Designing a minibinder against a Streptomyces scabiei glycerophosphodiester phosphodiesterase

Target sequence: MRTVTAVAHRGAPYLHRENTLDSLRAGLGLGADAVEFDVRTTRDGVPVLLHDSTLDRLWKVERPLSALSAAELSGLTAGGVPTLADALLATGDSRVMVDLPGAVNRRAVRRVLDVVREHEAEERVYYSADPPTLLAVRAATSWLLYTTEAAEKVKQEDMSG

Starting binder, 63 residues: MELKLVYNKKRDRWVLLDPNGEILVIFEASESPIEEVKEQVKPIAKYIKKSLGLKEVTVKIER

The predicted pose of the binder on its target:
């Protein structure tokens, strides 16, 4: 493999609305090695694809995402905002960069990590965020790896060498 | 259409921008020689040209 990874930012936002499944699929077709998308969490804890804290710029709804349940979000956007689960399925086995914009609490981080684990995507997802959020991801990932089992102990020995 | 290949010193990486300055592609590498990035930009620019039905797409390199 080459040493440079080309990452399609929010998919192909010049072709499709950013952070939508069509945008992600087109981004993989750009010849990029990976796709990047932004993840925020609804009021009821569902990780969805959105960069802004509000739906105003992209969906013309002047509401903060944090004030909406996933069901309300779907109603207001005609189902156009994908969940993280949708995005992981749509990207297949491609590498993805998950950006976590803004201040993200530990519960939201855990929910993102749970979805990634549920889809067995831990090896192809990497994270981008402000340092405090990255520290929270690192802490939650380390805790999860510590509680898994024999596979974690083998990995720990490799990292110590 | 003119795209811009710009080095982001704050993030220590090259990015490909659209004419409005929006990031289209991020180039991640531990050591990113501009020449390898340029080679990856070529097929991306060709894909963008075809997808948008454009007659020409150029890439301007900025430091």
């Amino acid at each position: 493999m080459r040493t440079v990874t080309a990452v399609a930012h929010r998919g192909a936002p010049y072709l499709h609305r950013e952070n939508t499944l069509d945008s992600l699929r087109a981004g993989l077709g750009l010849g990029a090695d990976a796709v990047e998308f932004d993840v925020r969490t609804t009021r009821d804890g569902v990780p969805v694809l959105l960069h802004d804290s509000t739906l105003d710029r992209l969906w013309k709804v002047e509401r903060p995402l944090s004030a909406l349940s996933a069901a309300e979000l779907s109603g207001l956007t005609a189902g156009g905002v994908p969940t993280l689960a949708d995005a992981l399925l749509a990207t297949g086995d491609s590498r993805v960069m998950v950006d976590l914009p803004g201040a993200v609490n530990r519960r939201a981080v855990r929910r993102v990590l749970d979805v990634v684990r549920e889809h067995e995507a831990e090896e192809r997802v990497y994270y981008s965020a402000d340092p405090p959020t990255l520290l929270a991801v690192r802490a939650a990932t380390s805790w999860l790896l510590y509680t898994t089992e024999a596979a974690e102990k083998v990995k720990q020995e490799d990292m110590s060498g | 259409m003119e795209l811009k290949l710009v080095y982001n010193k704050k993030r220590d990486r090259w990015v490909l921008l659209d004419p409005n300055g929006e990031i289209l592609v991020i180039f991640e590498a531990s050591e990113s020689p501009i020449e390898e990035v340029k080679e990856q930009v070529k097929p991306i620019a060709k894909y963008i040209k075809k997808s948008l039905g454009l007659k020409e797409v150029t890439v301007k390199i900025e430091r």

The target is a glycerophosphodiester phosphodiesterase from Streptomyces scabiei, and the sequence shown may be only part of it. Every structure and binding outcome here is a computational prediction rather than a measurement.

The site centers on the target strand running from Thr5 to His9. The binder's third strand lies alongside it, with Leu24, Ile26 and Glu28 making backbone hydrogen bonds to target His9, Val7 and Thr5, respectively. The binder's helix runs from target Thr3 and Val4, past Leu30, to the loop bearing Tyr14 and Leu15. Each candidate carries one or more substitutions in the binder and is compared with the parent, the best design up to that point.

1. The first candidate is Asp18→Tyr + Leu24→Ala + Val25→Ala + Ile44→Glu. In the starting design, Asp18 rests against target Tyr14 and Ile44 against target Leu30. On the strand, Leu24 bonds to target His9 and touches Pro13, while Val25 meets target Ala6. The predicted effect on binding is strongly unfavorable. No reliable complex emerges. The alanines remove nonpolar surface and the glutamate puts a charge beside a leucine, so either could plausibly do harm, but the four substitutions cannot be separated.

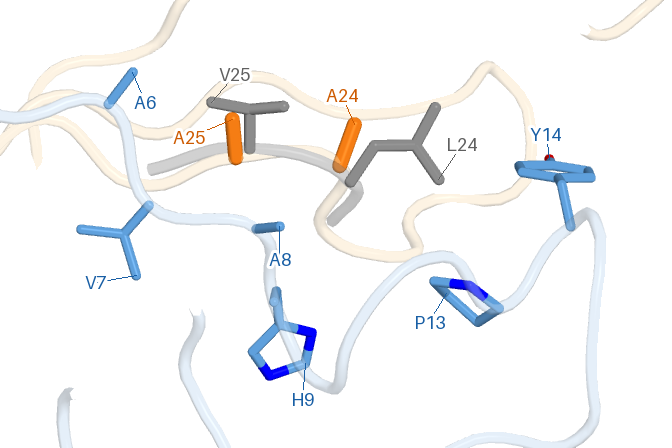
Leu24→Ala and Val25→Ala near target Ala6, His9 and Pro13, with old side chains in gray, new ones in orange and target residues in blue. Throughout, dashed lines are the polar contacts of just the one model drawn; the text follows the consensus of the predictions, so the two can differ.

2. Glu28→Tyr changes a strand residue that pairs with the backbone of target Thr5 and leans on target Met97. If this substitution were made, binding would probably be compromised. The model cannot place the candidate with confidence. Tyrosine can make the same backbone bonds as glutamate, so the difficulty may lie in accommodating the ring in this parent, though there are no contacts to confirm it.

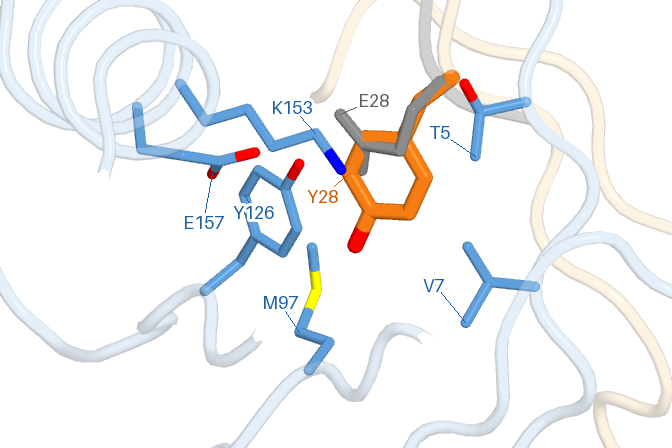
Glu28→Tyr with target Thr5, Val7 and Met97.

3. Glu28→Ser puts a small polar side chain at the same position beside target Thr5 and Met97. Judged against the parent, it confers diminished predicted binding. Ser28 keeps the backbone bond but falls short of target Met97. Binder Ile26 also loses target His9, and binder Tyr47 trades target Gly29 for Leu15. A likely reading is that serine covers too little of the target, even though the strands still pair.

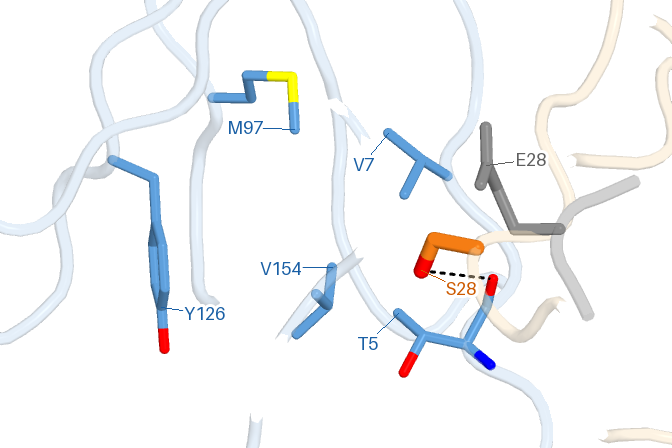
Ser28 in place of Glu28, near target Thr5, Val7 and Met97.

4. Next is Ile23→Asn + Phe27→Trp + Glu31→Tyr + Leu52→Tyr. Ile23 lies against target His9 and bonds to it through the backbone, Phe27 covers target Val4 and Ala6, and Leu52 meets target Tyr14 and Leu15. Glu31 has no lasting partner. With this set, predicted binding suffers badly. The candidate finds no dependable position on the target. Larger rings at 27 and 52 might crowd surfaces that were already in contact, but no single substitution can be blamed.

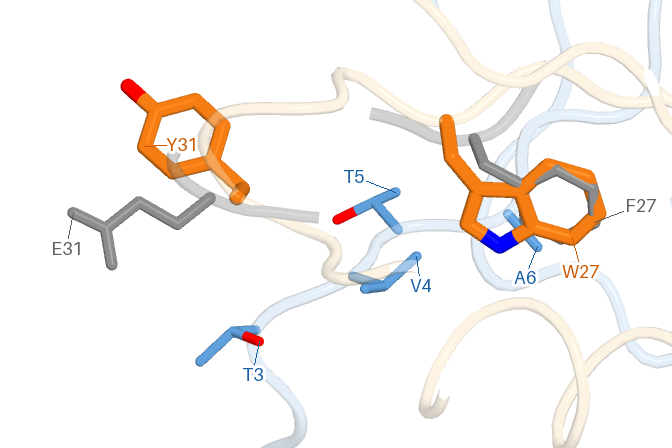
Phe27→Trp and Glu31→Tyr, laid onto the parent's pose, with target Thr3, Val4, Thr5 and Ala6.

5. Consider Val25→Met + Ser30→Glu + Tyr47→Arg + Leu52→Ala. Strand residue Val25 touches target Ala6, and loop residue Ser30 grazes target Thr3. On the helix, Tyr47 lies over target Gly29 and Leu30, and Leu52 over target Tyr14 and Leu15. In this binder, the combination boosts predicted binding, and it becomes the parent. Met25 reaches target Val7, Ala8 and Ala32, while Arg47 stays against target Leu30 and adds a hydrogen bond to its backbone. Glu30 has no steady contact, Ala52 retains only target Tyr14, and binder Glu28 leaves target Met97. Methionine's flexible nonpolar chain and arginine's ability to both pack and donate hydrogen bonds plausibly outweigh these losses, although neither is tested alone.

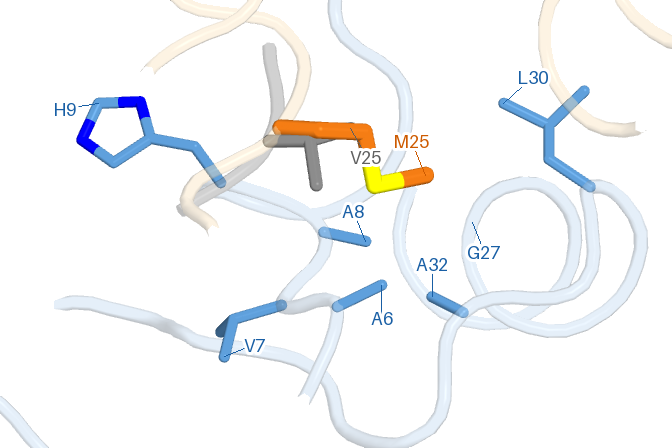
Val25→Met among target Ala6, Val7, Ala8, Leu30 and Ala32.

6. Leu24→Lys + Glu28→Tyr alters both ends of the paired strand. Leu24 bonds to target His9 and touches Pro13, while Glu28 bonds to target Thr5. Modelled engagement of the target by this variant wanes sharply. No trustworthy arrangement is found. Tyr28 was already unfavorable in the starting design, and lysine introduces a charge beside a nonpolar proline, so either or both may be responsible.

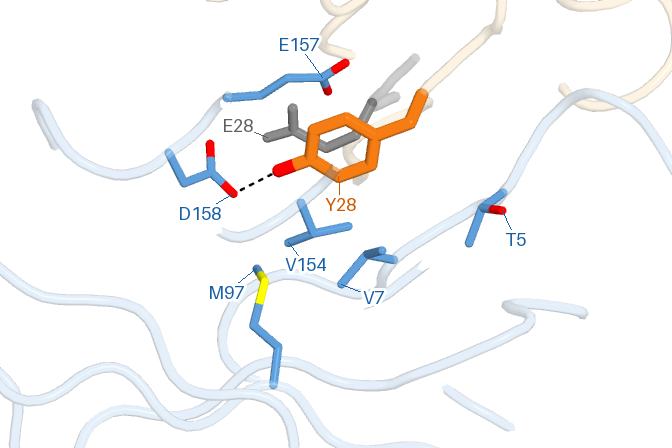
Glu28→Tyr beside target Thr5, Val7 and Met97.

7. The candidate is Ile23→Val + Phe27→His + Ile44→Asn + Ser51→Lys. In the parent, Ile23 contacts target His9, Phe27 covers target Val4 and Ala6, Ile44 brushes target Ala6 and Leu30, and Ser51 sits against target Leu15. The computed effect on binding is highly unfavorable. The placement of the binder becomes uncertain. Histidine, asparagine and lysine all bring polar groups to nonpolar parts of the target, which suggests a cost for burying them without hydrogen-bonding partners.

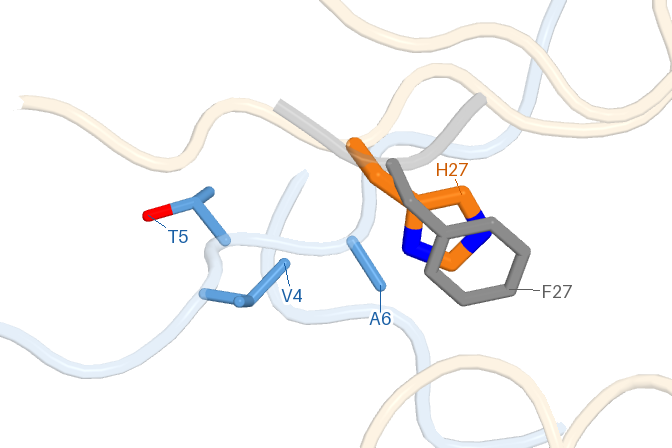
Phe27→His facing target Val4, Thr5 and Ala6.

8. Now take Ile23→Val + Phe27→Leu + Glu28→Tyr + Val37→Ala. Ile23 touches target His9 and Glu28 pairs with target Thr5. Phe27 and helix residue Val37 both meet target Val4, with Phe27 also covering Ala6. If these substitutions were made, binding would probably be severely compromised. Again the model settles on no clear complex. Shrinking both 27 and 37 could leave target Val4 poorly enclosed, but Tyr28 and Val23 confound that interpretation.

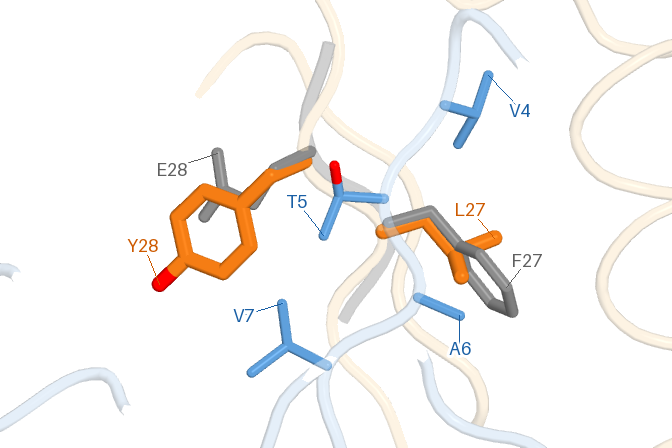
Glu28→Tyr and Phe27→Leu, superimposed on the parent's pose, with target Val4 through Val7.

9. Ile23→Lys + Gln40→Val changes a loop residue touching target His9 and a helix residue touching target Arg2 and Val4. Gln40 also hydrogen-bonds to the backbone of target Val4. Judged against the parent, the pair confers improved predicted binding and is carried forward. Lys23 lies against target His9 and makes a backbone hydrogen bond to it. Val40 keeps both neighbors but gives up the hydrogen bond, and binder Glu28 gains target Val7. A compact nonpolar side chain may suit target Val4 better than an amide does, though this candidate cannot apportion the gain.

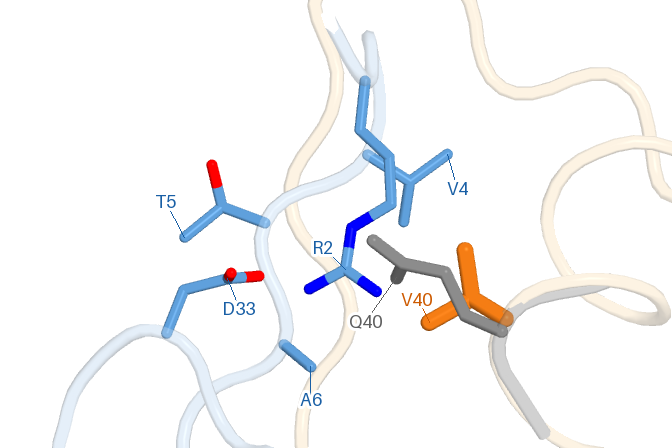
Gln40→Val near target Arg2, Val4 and Ala6.

10. The next set is Arg13→Met + Met25→Glu + Glu30→Leu + Ile44→Glu. Arg13 has no steady contact and Glu30 only skims target Thr3. Met25 nestles among target Ala6, Val7, Ala8 and Ala32, and Ile44 meets target Leu30. Here predicted binding suffers greatly. No convincing complex forms in the model. The glutamates are the likeliest cause, since carboxylates at 25 and 44 would have to shed water to face a largely nonpolar surface.

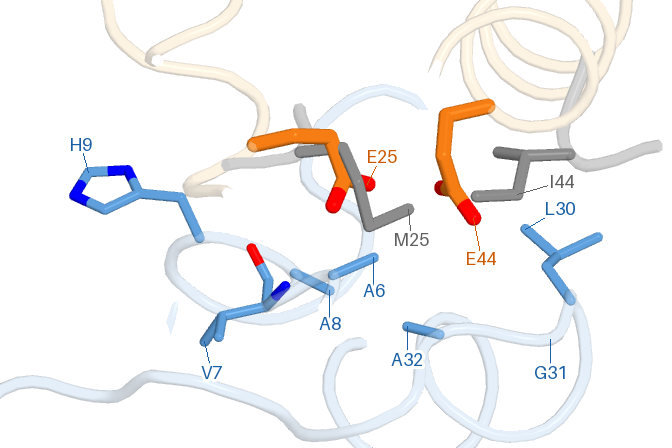
Met25→Glu and Ile44→Glu with target Ala6, Val7, Ala8, Leu30 and Ala32.

11. Phe27→Trp + Arg47→Ile replaces the ring over target Val4 and Ala6, along with the arginine that touches target Leu30 and bonds to its backbone. In this binder, the pair greatly reduces expected binding. The docked position is unreliable. Isoleucine cannot supply arginine's side-chain hydrogen bond, and tryptophan may be too bulky. Both candidates containing Trp27 have fared poorly, but each has other substitutions too.

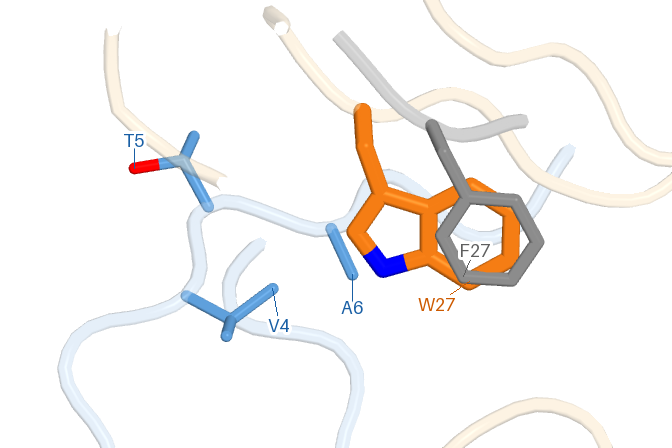
Phe27→Trp over target Val4, Thr5 and Ala6.

12. Arg11→Gln + Val40→Ile alters a loop residue with no regular partner and the helix residue against target Arg2 and Val4. Predicted engagement of the target persists essentially unchanged, and the parent is kept. Ile40 has the same neighbors as valine, and Gln11 only grazes target Glu149. Binder Glu36 gains hydrogen bonds to the backbone of target Thr3 and Val4, while binder Glu28 loses target Val7. Position 40 appears to accept either branched side chain, and the added hydrogen bonds bring no net benefit.

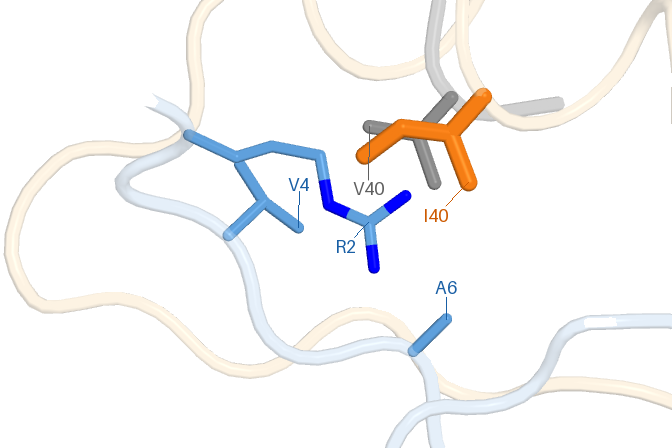
Val40→Ile next to target Arg2, Val4 and Ala6.

13. Glu28→Tyr is made alone in the current parent, where Glu28 pairs with target Thr5 and touches Val7. The predicted effect on binding is favorable, and this candidate becomes the parent. Tyr28 keeps those contacts and extends to target Met97 and Thr147, while binder Ser32 gains a hydrogen bond to target Thr3. The broad ring probably covers surface that glutamate leaves exposed. Yet the same substitution hurt in candidate 2. The intervening substitutions may seat the strand so that the ring fits, although the contacts do not show how. A result at one position need not transfer between parents.

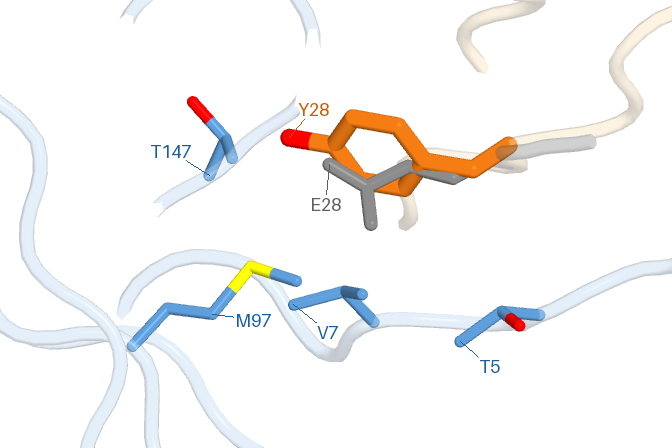
Glu28→Tyr with target Thr5, Val7, Met97 and Thr147.

14. Lys23→Ile restores the original loop residue beside target His9, which Lys23 now touches. If this substitution were made, binding would probably be about the same, so Lys23 stays. Ile23 also lies against target His9 and makes a backbone hydrogen bond to it. The lysine's charge therefore seems dispensable. This points toward Val40 as the source of the gain in candidate 9, with the caution that the parent has since changed.

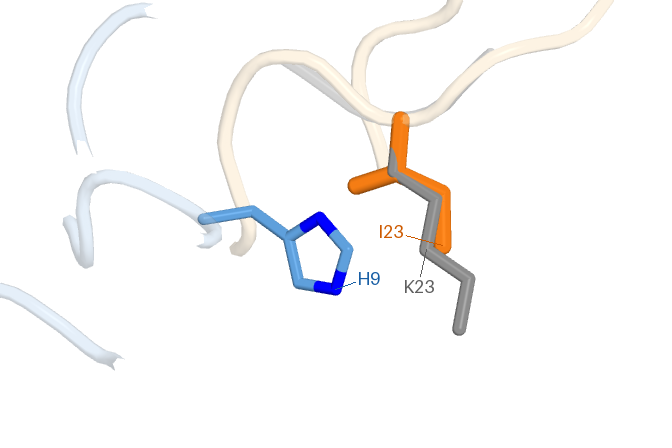
Lys23→Ile alongside target His9.

15. Consider Lys23→Ile + Met25→Val + Tyr28→Glu + Arg47→His. Lys23 touches target His9, and Met25 spans target Ala6, Val7, Ala8, Leu30 and Ala32. Tyr28 pairs with target Thr5 and covers Val7, Met97 and Thr147, while Arg47 bonds to target Leu30. Judged against the parent, the set confers much weaker predicted binding. The binder shifts on the target. Val25 reaches only target Ala6, Glu28 loses target Val7 and Thr147, and His47 bonds to the backbone of target Gly29 instead. Binder Met1, Ser32 and Ile48 also lose contacts, despite a few gains elsewhere. Since Ile23 alone was neutral, the loss likely arises among 25, 28 and 47, where all the side chains are smaller.

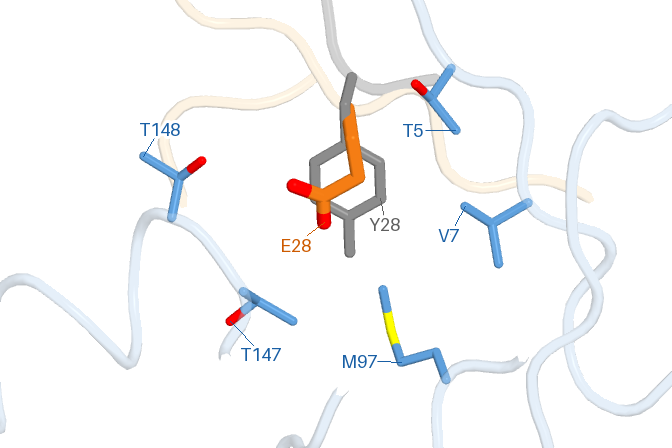
Tyr28→Glu near target Thr5, Val7, Met97 and Thr147.

16. Ser32→Asp changes the loop residue that hydrogen-bonds to target Thr3. With this substitution, predicted binding suffers. Asp32 has no persistent contact. Binder Glu36 moves closer to target Arg2 and Thr3, but binder Val40 loses target Val4 and binder Ala52 loses target Tyr14. Serine's hydroxyl can donate a hydrogen bond whereas a charged aspartate can only accept one, which may explain the lost link.

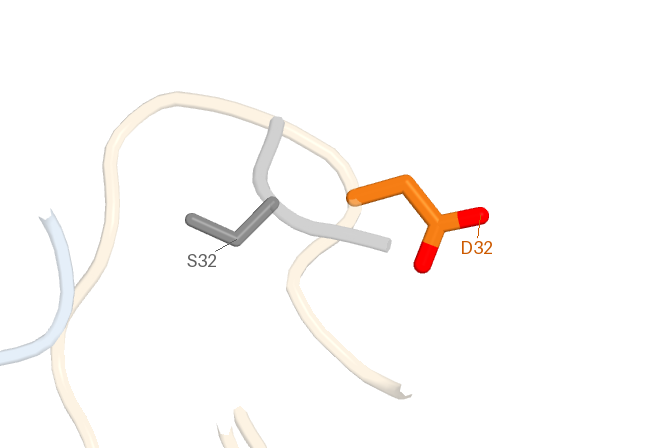
Ser32→Asp, with the parent laid onto the new pose and no target residue near enough to draw.

17. The candidate is Tyr28→Gln + Val40→Trp + Ser51→Val + Ala52→Trp. Tyr28 pairs with target Thr5 and covers Val7, Met97 and Thr147. On the helix, Val40 meets target Arg2 and Val4, Ser51 meets target Leu15, and Ala52 meets target Tyr14. In this binder, the combination sharply reduces computed binding. Gln28 retains only the backbone bond. Trp40 leaves target Val4 for Ala6, Gly31 and Ala32, while Val51 and Trp52 find no new partners. Binder Met25 and Arg47 loosen their hold on target Leu30, and binder Ser32 loses its hydrogen bond. The missing tyrosine ring and a helix disturbed by added bulk are both plausible causes.

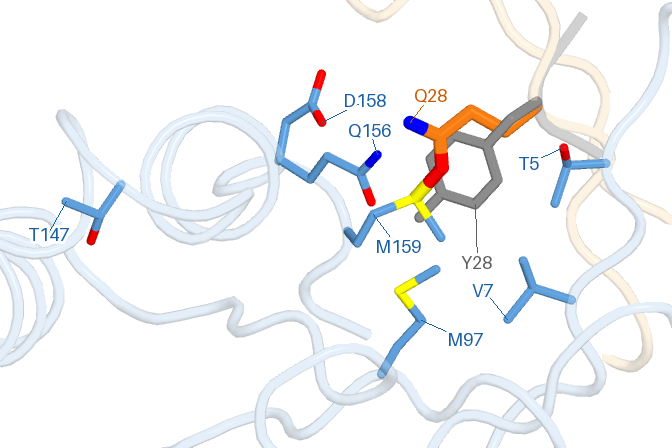
Tyr28→Gln near target Thr5, Val7, Met97 and Thr147.

18. Leu24→Lys + Ser51→Gln changes the strand residue paired with target His9 and the helix residue against target Leu15. Predicted engagement of the target wanes. Lys24 touches target Tyr14 but loses the backbone bond to His9, while Gln51 stays against target Leu15. Binder Ile48 gains target Tyr14 as binder Met1 loses it. Lysine has the same backbone groups as leucine, so the missing bond suggests that this end of the strand has moved, though Gln51 may also contribute.

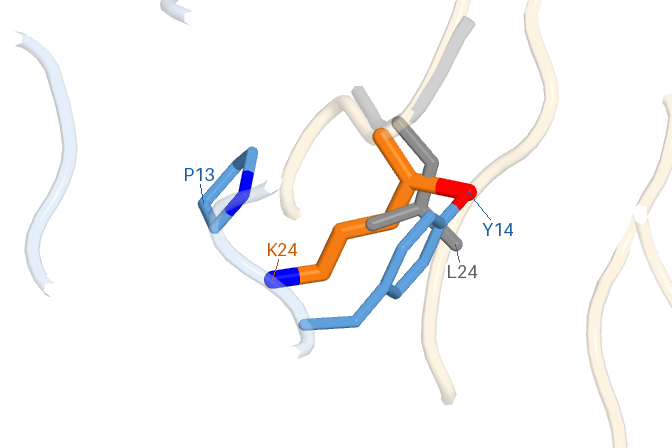
Leu24→Lys beside target Pro13 and Tyr14.

The best design overall is candidate 13, which carries Ile23→Lys + Val25→Met + Glu28→Tyr + Ser30→Glu + Gln40→Val + Tyr47→Arg + Leu52→Ala. It is predicted to bind far better than the starting design, with a confidently modelled interface.

Final binder: MELKLVYNKKRDRWVLLDPNGEKLMIFYAEESPIEEVKEVVKPIAKRIKKSAGLKEVTVKIER

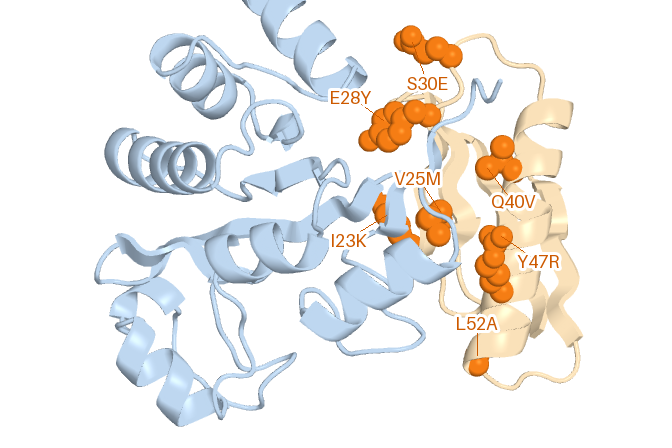
The whole final complex, with the target in pale blue, the binder in pale orange and side chains that differ from the start as orange spheres.

For this target, the predictions favor a paired strand, with binder positions 24, 26 and 28 bonded to the backbone of target His9, Val7 and Thr5. Along it they favor leucine at 24, a long nonpolar methionine at 25, and phenylalanine at 27 over target Val4 and Ala6, although these preferences come from combined substitutions. Tyrosine at 28 is favored for reaching target Met97 and Thr147, but only with the rest of the improved interface in place. Position 23 accepts lysine or isoleucine.

Around the strand, the predictions favor serine at 32 to bond with target Thr3, valine or isoleucine at 40 against target Val4, and arginine at 47 to reach the backbone of target Leu30. Small residues suffice at 51 and 52, beside target Leu15 and Tyr14. The predictions argue against aspartate at 32 and serine at 28. Less certainly, they also disfavor charge at 24 or 25, polar residues at 44, replacement of Phe27, and tryptophan at 40 or 52.